Side-chain substitutions in a minibinder against a Leptospira YbaB/EbfC protein

The target is a nucleoid-associated protein of the YbaB/EbfC family from unclassified Leptospira.

Target sequence: MFNNAKEKFENLKKMKRMRSQVKNLEKELLLVDFNGESKGGQVTCTMDGKFNIKKLDISETLISSKDKKNIEKYVAEAVSKALTAAQKGSADKIQEMGGLQNLGF

Starting binder sequence: SEYPPITEEEKEELERRLRKIVEEGRREGEDASDIGFKVAKEAVRFYKEKKVKFSDAVQVFLKVMKDYGYPPQDYLPIVYLAFLAVNN

Computed backbone of the complex, before any changes:
Amino acid sequence: MFNNAKEKFENLKKMKRMRSQVKNLEKELLLVDFNGESKGGQVTCTMDGKFNIKKLDISETLISSKDKKNIEKYVAEAVSKALTAAQKGSADKIQEMGGLQNLGF
Amino acid sequence: SEYPPITEEEKEELERRLRKIVEEGRREGEDASDIGFKVAKEAVRFYKEKKVKFSDAVQVFLKVMKDYGYPPQDYLPIVYLAFLAVNN
Repeated sequence: MFNNAKEKFENLKKMKRMRSQVKNLEKELLLVDFNGESKGGQVTCTMDGKFNIKKLDISETLISSKDKKNIEKYVAEAVSKALTAAQKGSADKIQEMGGLQNLGF
Repeated sequence: SEYPPITEEEKEELERRLRKIVEEGRREGEDASDIGFKVAKEAVRFYKEKKVKFSDAVQVFLKVMKDYGYPPQDYLPIVYLAFLAVNN
């Protein structure tokens, strides 16, 4: 009975630590921005570490072309590249944060 | 500072390992979050075992989770918790 009470208390502390670690990770991921751009730079996309699109910019040249298919193509390209950058950068952040936790700092 | 980029052969092997974990876990009726955590831990172990760039291993993990329809908001938290668990 005494060991069961101690074990249950330790499990609750572990769960609270895990939630805190995730909360801290998510805060850090919201603070970093990653960029992707279409070929020629006519569309750029900015995404954070939680994959939210923060900005999407289409050049005046591309808009003025009125070429719907190319506009859609370059937007998709910029977003895809921003997502790839965000995925890699968020993994780097996880590795950095996880490394510091293991060192006890 | 670390391991080199994953090779195409290593990427294919990791993907096979991760897909096998998902398929076996679903066959056994395992909870989705438990499956996701096991998949993430295997990706982290592969990074350490094969000495491949961590972000490359994570990208394979993200691809597999997306292909099996796991909630995208959980991907990075699960990777982080797996990283901590494997390195303890």

All structures and outcomes described here are computed predictions, untested by experiment.

The first step makes D34L+F83Y+N88Q in the starting binder. F83, on helix 4, lies against target Q95 and G98, the terminal N88 grazes target N102, and D34, on helix 2, has no lasting contact. Together the substitutions sharply lower predicted affinity, and the starting design remains the running best. The variant cannot be placed reliably on the target, so no contacts explain the loss.

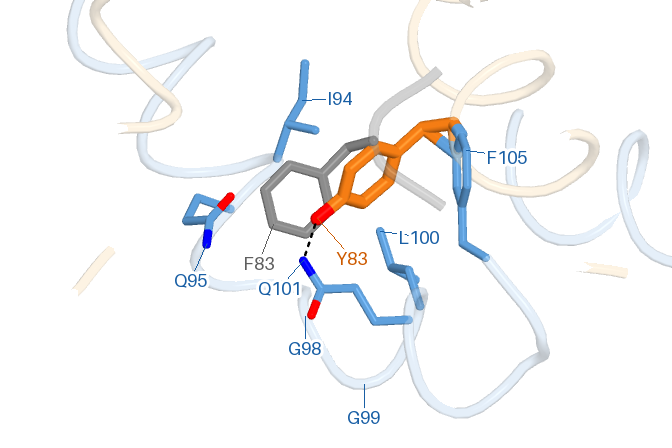
Binder substitution F83Y, with the old side chain in gray, the new one in orange, and target residues including I94, Q95 and G98 in blue. Only one of the repeated predictions is pictured each time, with dashes for its possible hydrogen bonds; the text goes by what most predictions agree on, which may be fewer bonds.

In Y47F+Q59G+L81I, binder Y47 (helix 2) and Q59 (helix 3) start out hydrogen bonded to target Q95 and Q87, respectively, while L81 (helix 4) meets target M18 and V22. Swapping in this set is predicted to leave a far weaker binder. I81 keeps its partners, but F47 and G59 disengage and the binder shifts. Neither of those side chains can form the former hydrogen bond, which probably contributes.

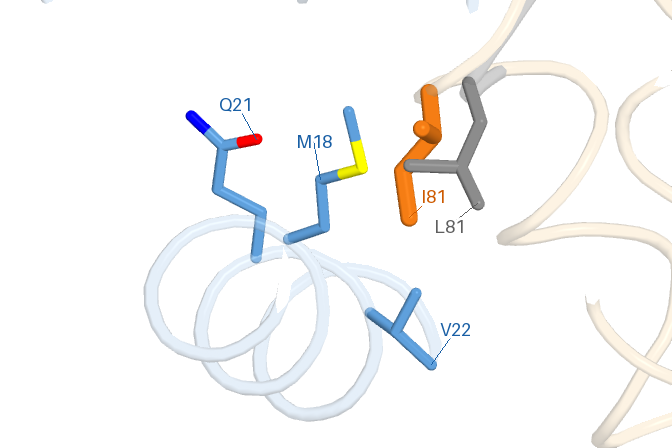
Binder L81I beside target M18, Q21 and V22.

Q59F+L76W+F83H revisits binder positions 59 and 83 and replaces L76, on helix 4, which nestles among target L29, F51, S90 and I94. Introducing them greatly lowers modelled affinity, and no dependable bound arrangement emerges. Tryptophan may be too bulky for this largely hydrophobic site, although its effect is not isolated.

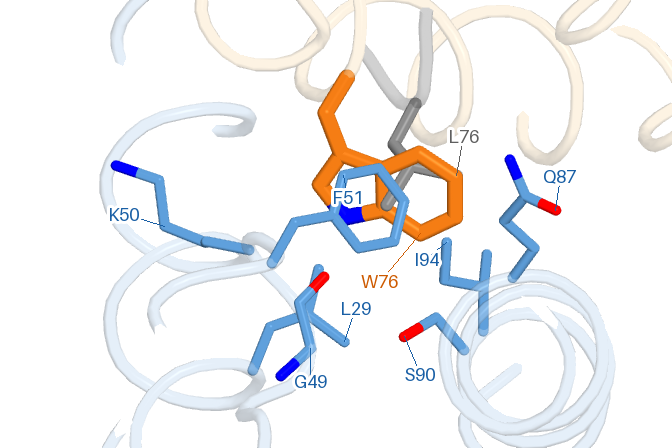
Binder L76W with target residues including L29, F51, S90 and I94.

The next step is Y80F+L84Y+N88F. On binder helix 4, Y80 touches target Q21, L25, I94 and M97, and L84 touches target Q21 and Q101; N88 is barely engaged. Predicted binding worsens. F80 adds target V22, Y84 turns to target K14 and M18, and F88 reaches target Q101, N102 and F105, while binder P77 loses target V22. The added rings seem to rearrange the packing without improving it.

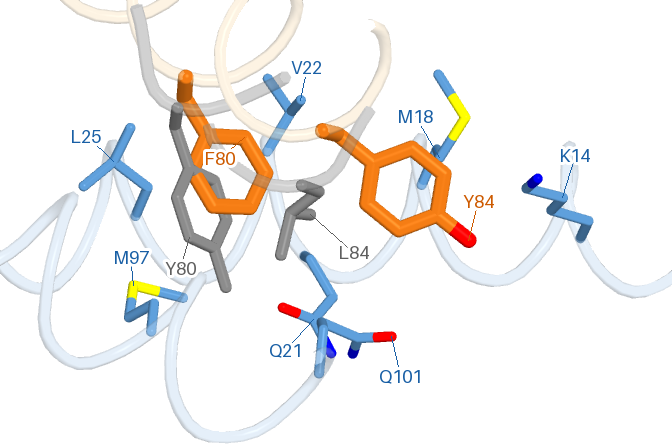
Binder Y80F+L84Y with target residues including K14, M18, Q21, L25 and M97.

L76F+Y80F+N87L alters two binder residues bordering target I94, along with N87, which brushes target N102 from the end of helix 4. This variant's computed binding is far weaker than that of the running best. Its placement is uncertain, so crowding by the ring at position 76 is only a possible cause.

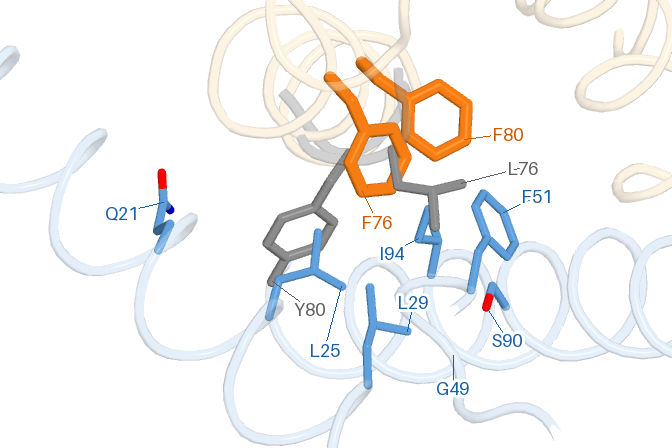
Binder Y80F+L76F, laid onto the earlier design's pose, with target residues including L25, L29, F51 and I94.

P77G+F83Y+A85E falls entirely on binder helix 4, where P77 rests on target V22, F83 on target Q95 and G98, and A85 has no regular partner. The set raises predicted affinity and is carried forward as the running best. Y83 adds target I94, G77 only skims the target, and E85 makes no stable contact. Binder L62 and Q73 gain target F51, while L76 loses target I94. Removing proline's backbone constraint may let the helix settle differently, though no single substitution can be credited.

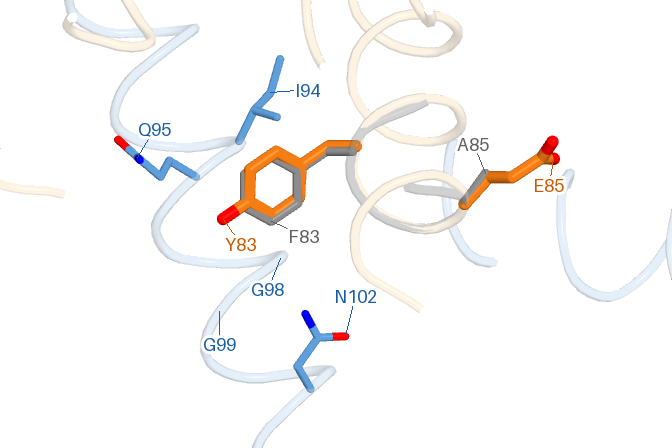
Binder F83Y+A85E with target I94, Q95, G98, G99 and N102.

On this new background comes F54H+Q59N+L81F. Binder F54, on helix 3, covers target A91, I94 and Q95; Q59 now hydrogen bonds to the backbone of target T84; and L81 still meets target M18 and V22. The exchange is expected to leave a much weaker binder, and it yields no trustworthy complex. Histidine may be too polar for the patch beneath F54, and asparagine too short to preserve the hydrogen bond.

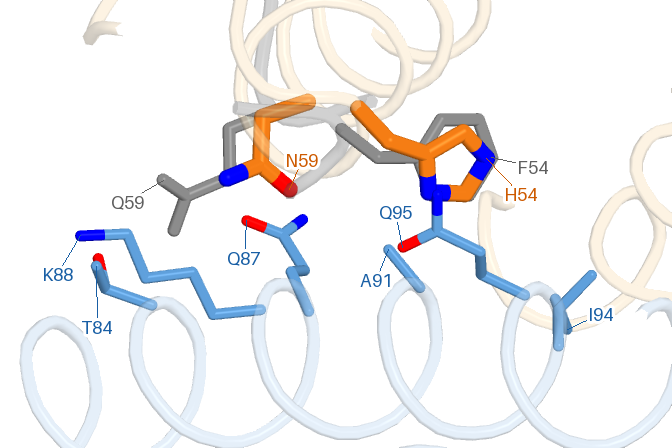
Binder F54H+Q59N with target T84, Q87, K88, A91, I94 and Q95.

Q73M+V79A+Y83W returns to binder helix 4, where Q73 contacts target F51 and both V79 and Y83 contact target I94. Introducing these substitutions lowers predicted affinity. M73 adds target K50 and W83 adds target G99, but A79 scarcely reaches target I94 and binder L62 loses target F51. Extra contact at the edges apparently fails to repay looser hydrophobic packing at the centre.

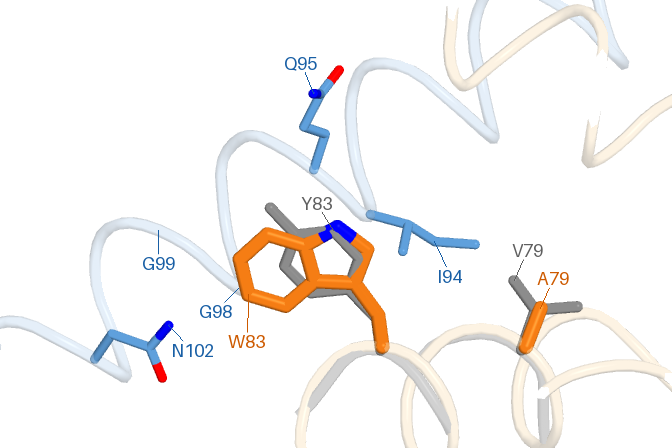
Binder Y83W+V79A with target I94, Q95, G98, G99 and N102.

P72L+Y80M+Y83V replaces a helix 4 proline that grazes target F51 and the two binder tyrosines flanking target I94. Modelled binding worsens. L72 settles on target F51 and M80 retains hydrophobic partners, but M80 leaves target Q21 and V83 keeps only target G98. A flexible methionine and a short valine probably cover this surface less well than aromatic rings.

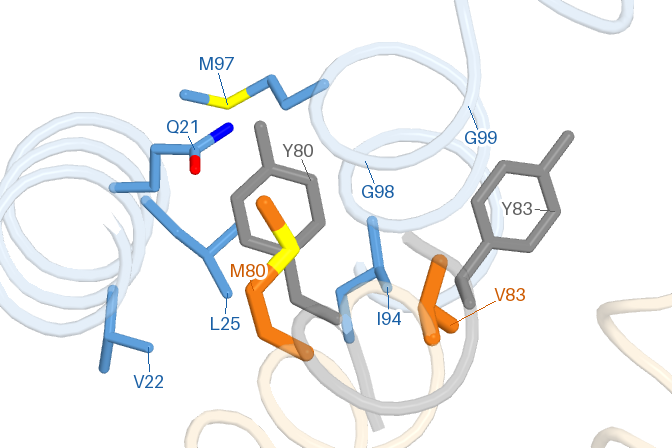
Binder Y80M+Y83V with target residues including V22, L25, I94, M97 and G98.

Q59Y+Y80V+Y83H changes the same tyrosines together with binder Q59, which touches target T84 and Q87. The variant's predicted binding is far weaker than that of the running best. The binder repositions: V80 meets target V22 and F105, H83 meets target G104 and F105, and Y59 lies on target Q87 and K88. Binder Y47 loses its hydrogen bond and F54 leaves target A91 and I94, suggesting that the replaced residues help keep the interface aligned.

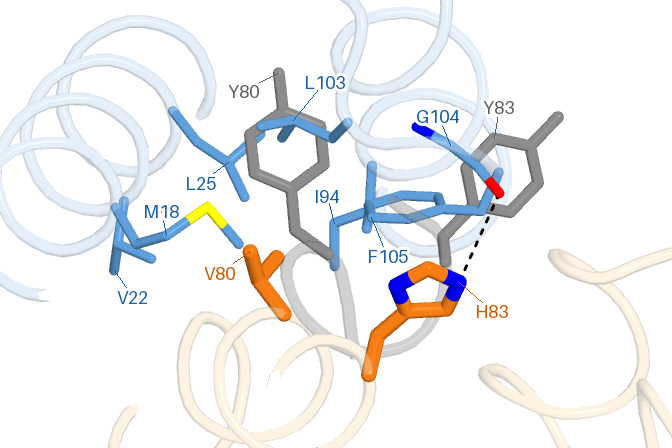
Binder Y80V+Y83H with target residues including V22, I94, G104 and F105.

V58A+Y80F+N87S shortens binder V58, which sits against target A91 from helix 3, removes the hydroxyl of Y80, and replaces N87, now joined to target N102 by a backbone hydrogen bond. The effect is a steep fall in computed affinity. With no reliable structure to inspect, a gap left by alanine is a plausible but unconfirmed reason.

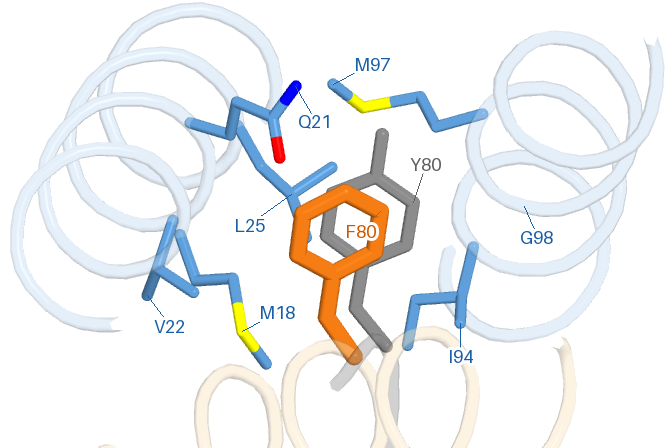
Binder Y80F with target residues including Q21, V22, L25, I94 and M97.

V58F+Y80W+Y83H instead enlarges the binder's valine over target A91 and exchanges both tyrosines around target I94. Swapping these in is predicted to leave a weaker binder. F58 spreads across target Q87, S90, A91 and I94, and W80 adds target V22, yet H83 retains only target Q95. Binder Q73 and L84 lose target F51 and Q21, respectively. The larger rings may gain contact at their neighbours' expense, while histidine covers less than tyrosine.

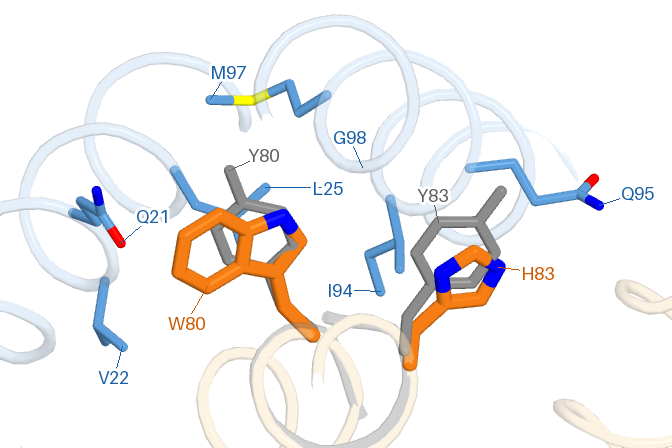
Binder Y80W+Y83H with target residues including Q21, L25, I94, Q95 and M97.

In L76V+V79I+Y83E, binder L76 begins against target L29, K50 and F51, with V79 and Y83 against target I94. Introducing the set greatly lowers expected affinity. V76 and I79 keep the same partners, but E83 touches only target G98, and binder Q73 and L84 again lose target F51 and Q21. A charged glutamate may be costly on this mostly nonpolar surface, and the branched replacements may fit less snugly.

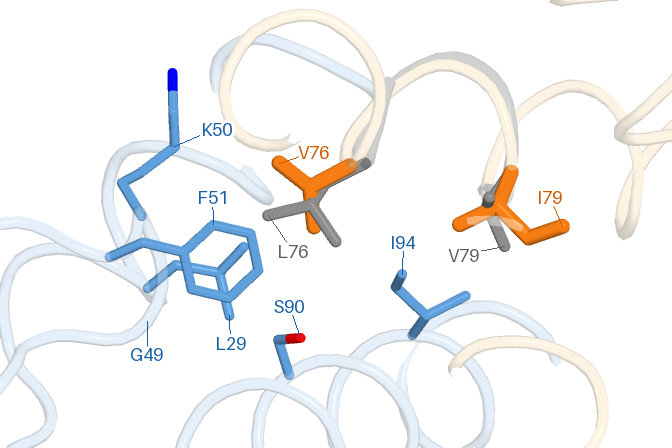
Binder L76V+V79I with target residues including L29, K50, F51 and I94.

D34L+K38V+N88Q changes two charged residues on binder helix 2 and the terminal asparagine, none of which consistently touches the target. Predicted binding improves, and the variant becomes the running best. L34 meets target F2, K8, N11 and L12, V38 meets target M1 and F2, and Q88 just brushes target N102. Binder I21, E24 and E28 also gather around target F2. Replacing charges with hydrophobic side chains likely creates a berth for the target's N-terminus. The design now contains every substitution from the first step, so their effect evidently depends on the surrounding sequence.

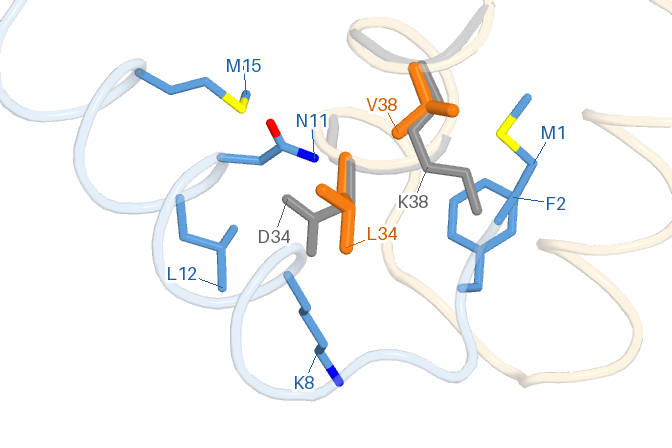
Binder D34L+K38V, with the old binder laid onto the new pose, beside target M1, F2, K8, N11, L12 and M15.

F54Y+Q59H+L84F is made on this design. Binder F54 covers target A91, I94 and Q95, Q59 hydrogen bonds to target Q87, and L84 touches target M18, G98 and Q101. The variant's modelled binding is far weaker than that of the running best, and its position on the target is unresolved. These sites may have little room for an added hydroxyl or ring, but there are no contacts to confirm this.

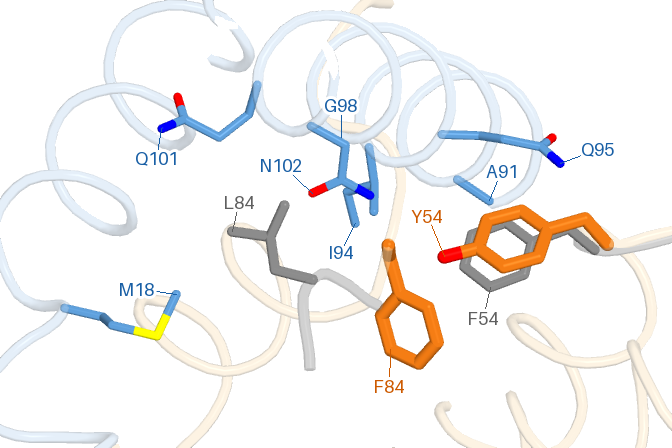
Binder L84F+F54Y, laid onto the earlier design's pose, with target residues including M18, A91, I94, Q95 and Q101.

E28D+F54W+S55N enlarges the same phenylalanine and alters binder E28 (helix 1) and S55 (helix 3), which lean on target F2 and K88, respectively. The combination lowers predicted affinity severely. The binder moves, none of the new residues holds a contact, and L34 loses target N11 and L12. Tryptophan may pry helix 3 away, although the other substitutions could share the responsibility.

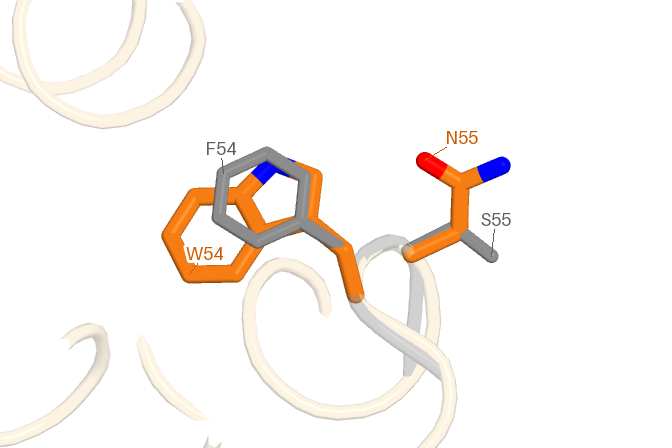
Binder F54W+S55N, with the old binder laid onto the new pose and no target residue within drawing range.

The best design overall carries P77G+F83Y+A85E and D34L+K38V+N88Q. It is predicted to bind far better than the start, with a confidently modelled interface.

Final binder sequence: SEYPPITEEEKEELERRLRKIVEEGRREGEDASLIGFVVAKEAVRFYKEKKVKFSDAVQVFLKVMKDYGYPPQDYLGIVYLAYLEVNQ

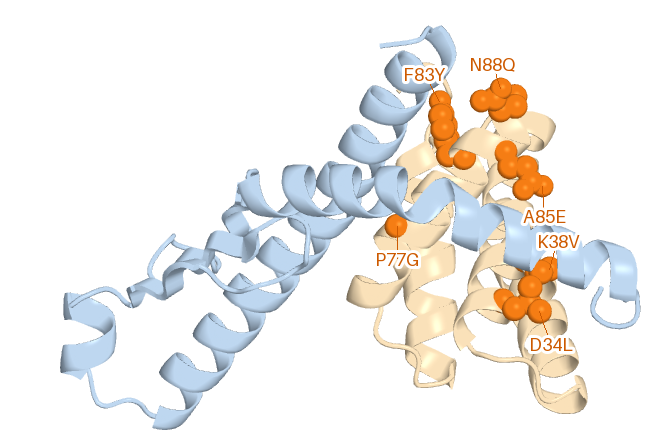
The whole final complex, with the target in pale blue, the binder in pale orange, and side chains that differ from the start as orange spheres.

The predictions favor a closely fitted hydrophobic face on binder helices 3 and 4. F54, V79 and Y80 surround target I94, V58 covers target A91, and Y83 lies over target Q95 and G98. Leucine suits position 76, against target L29 and F51, and positions 81 and 84, against target M18, with glycine accepted at 77. Small to medium hydrophobic residues at 34 and 38, supported by helix 1, extend the interface to target F2. Polar side chains complete the rim: binder K41, Y47 and Q59 hydrogen bond to target N11, Q95 and Q87, respectively, and in the final complex binder E30 and E85 form salt bridges with target K8 and K14.

The predictions disfavor replacing binder F54, Q59 or L76, since every set that does so fares far worse. They also weigh against resizing V58 or V79, exchanging Y80, L81 or L84, and placing histidine, valine, glutamate or tryptophan at 83. Because substitutions always come in groups, these preferences are inferences. Overall, the models favor preserving the central fit and its hydrogen bonds while adding hydrophobic surface where the target's N-terminus can reach it.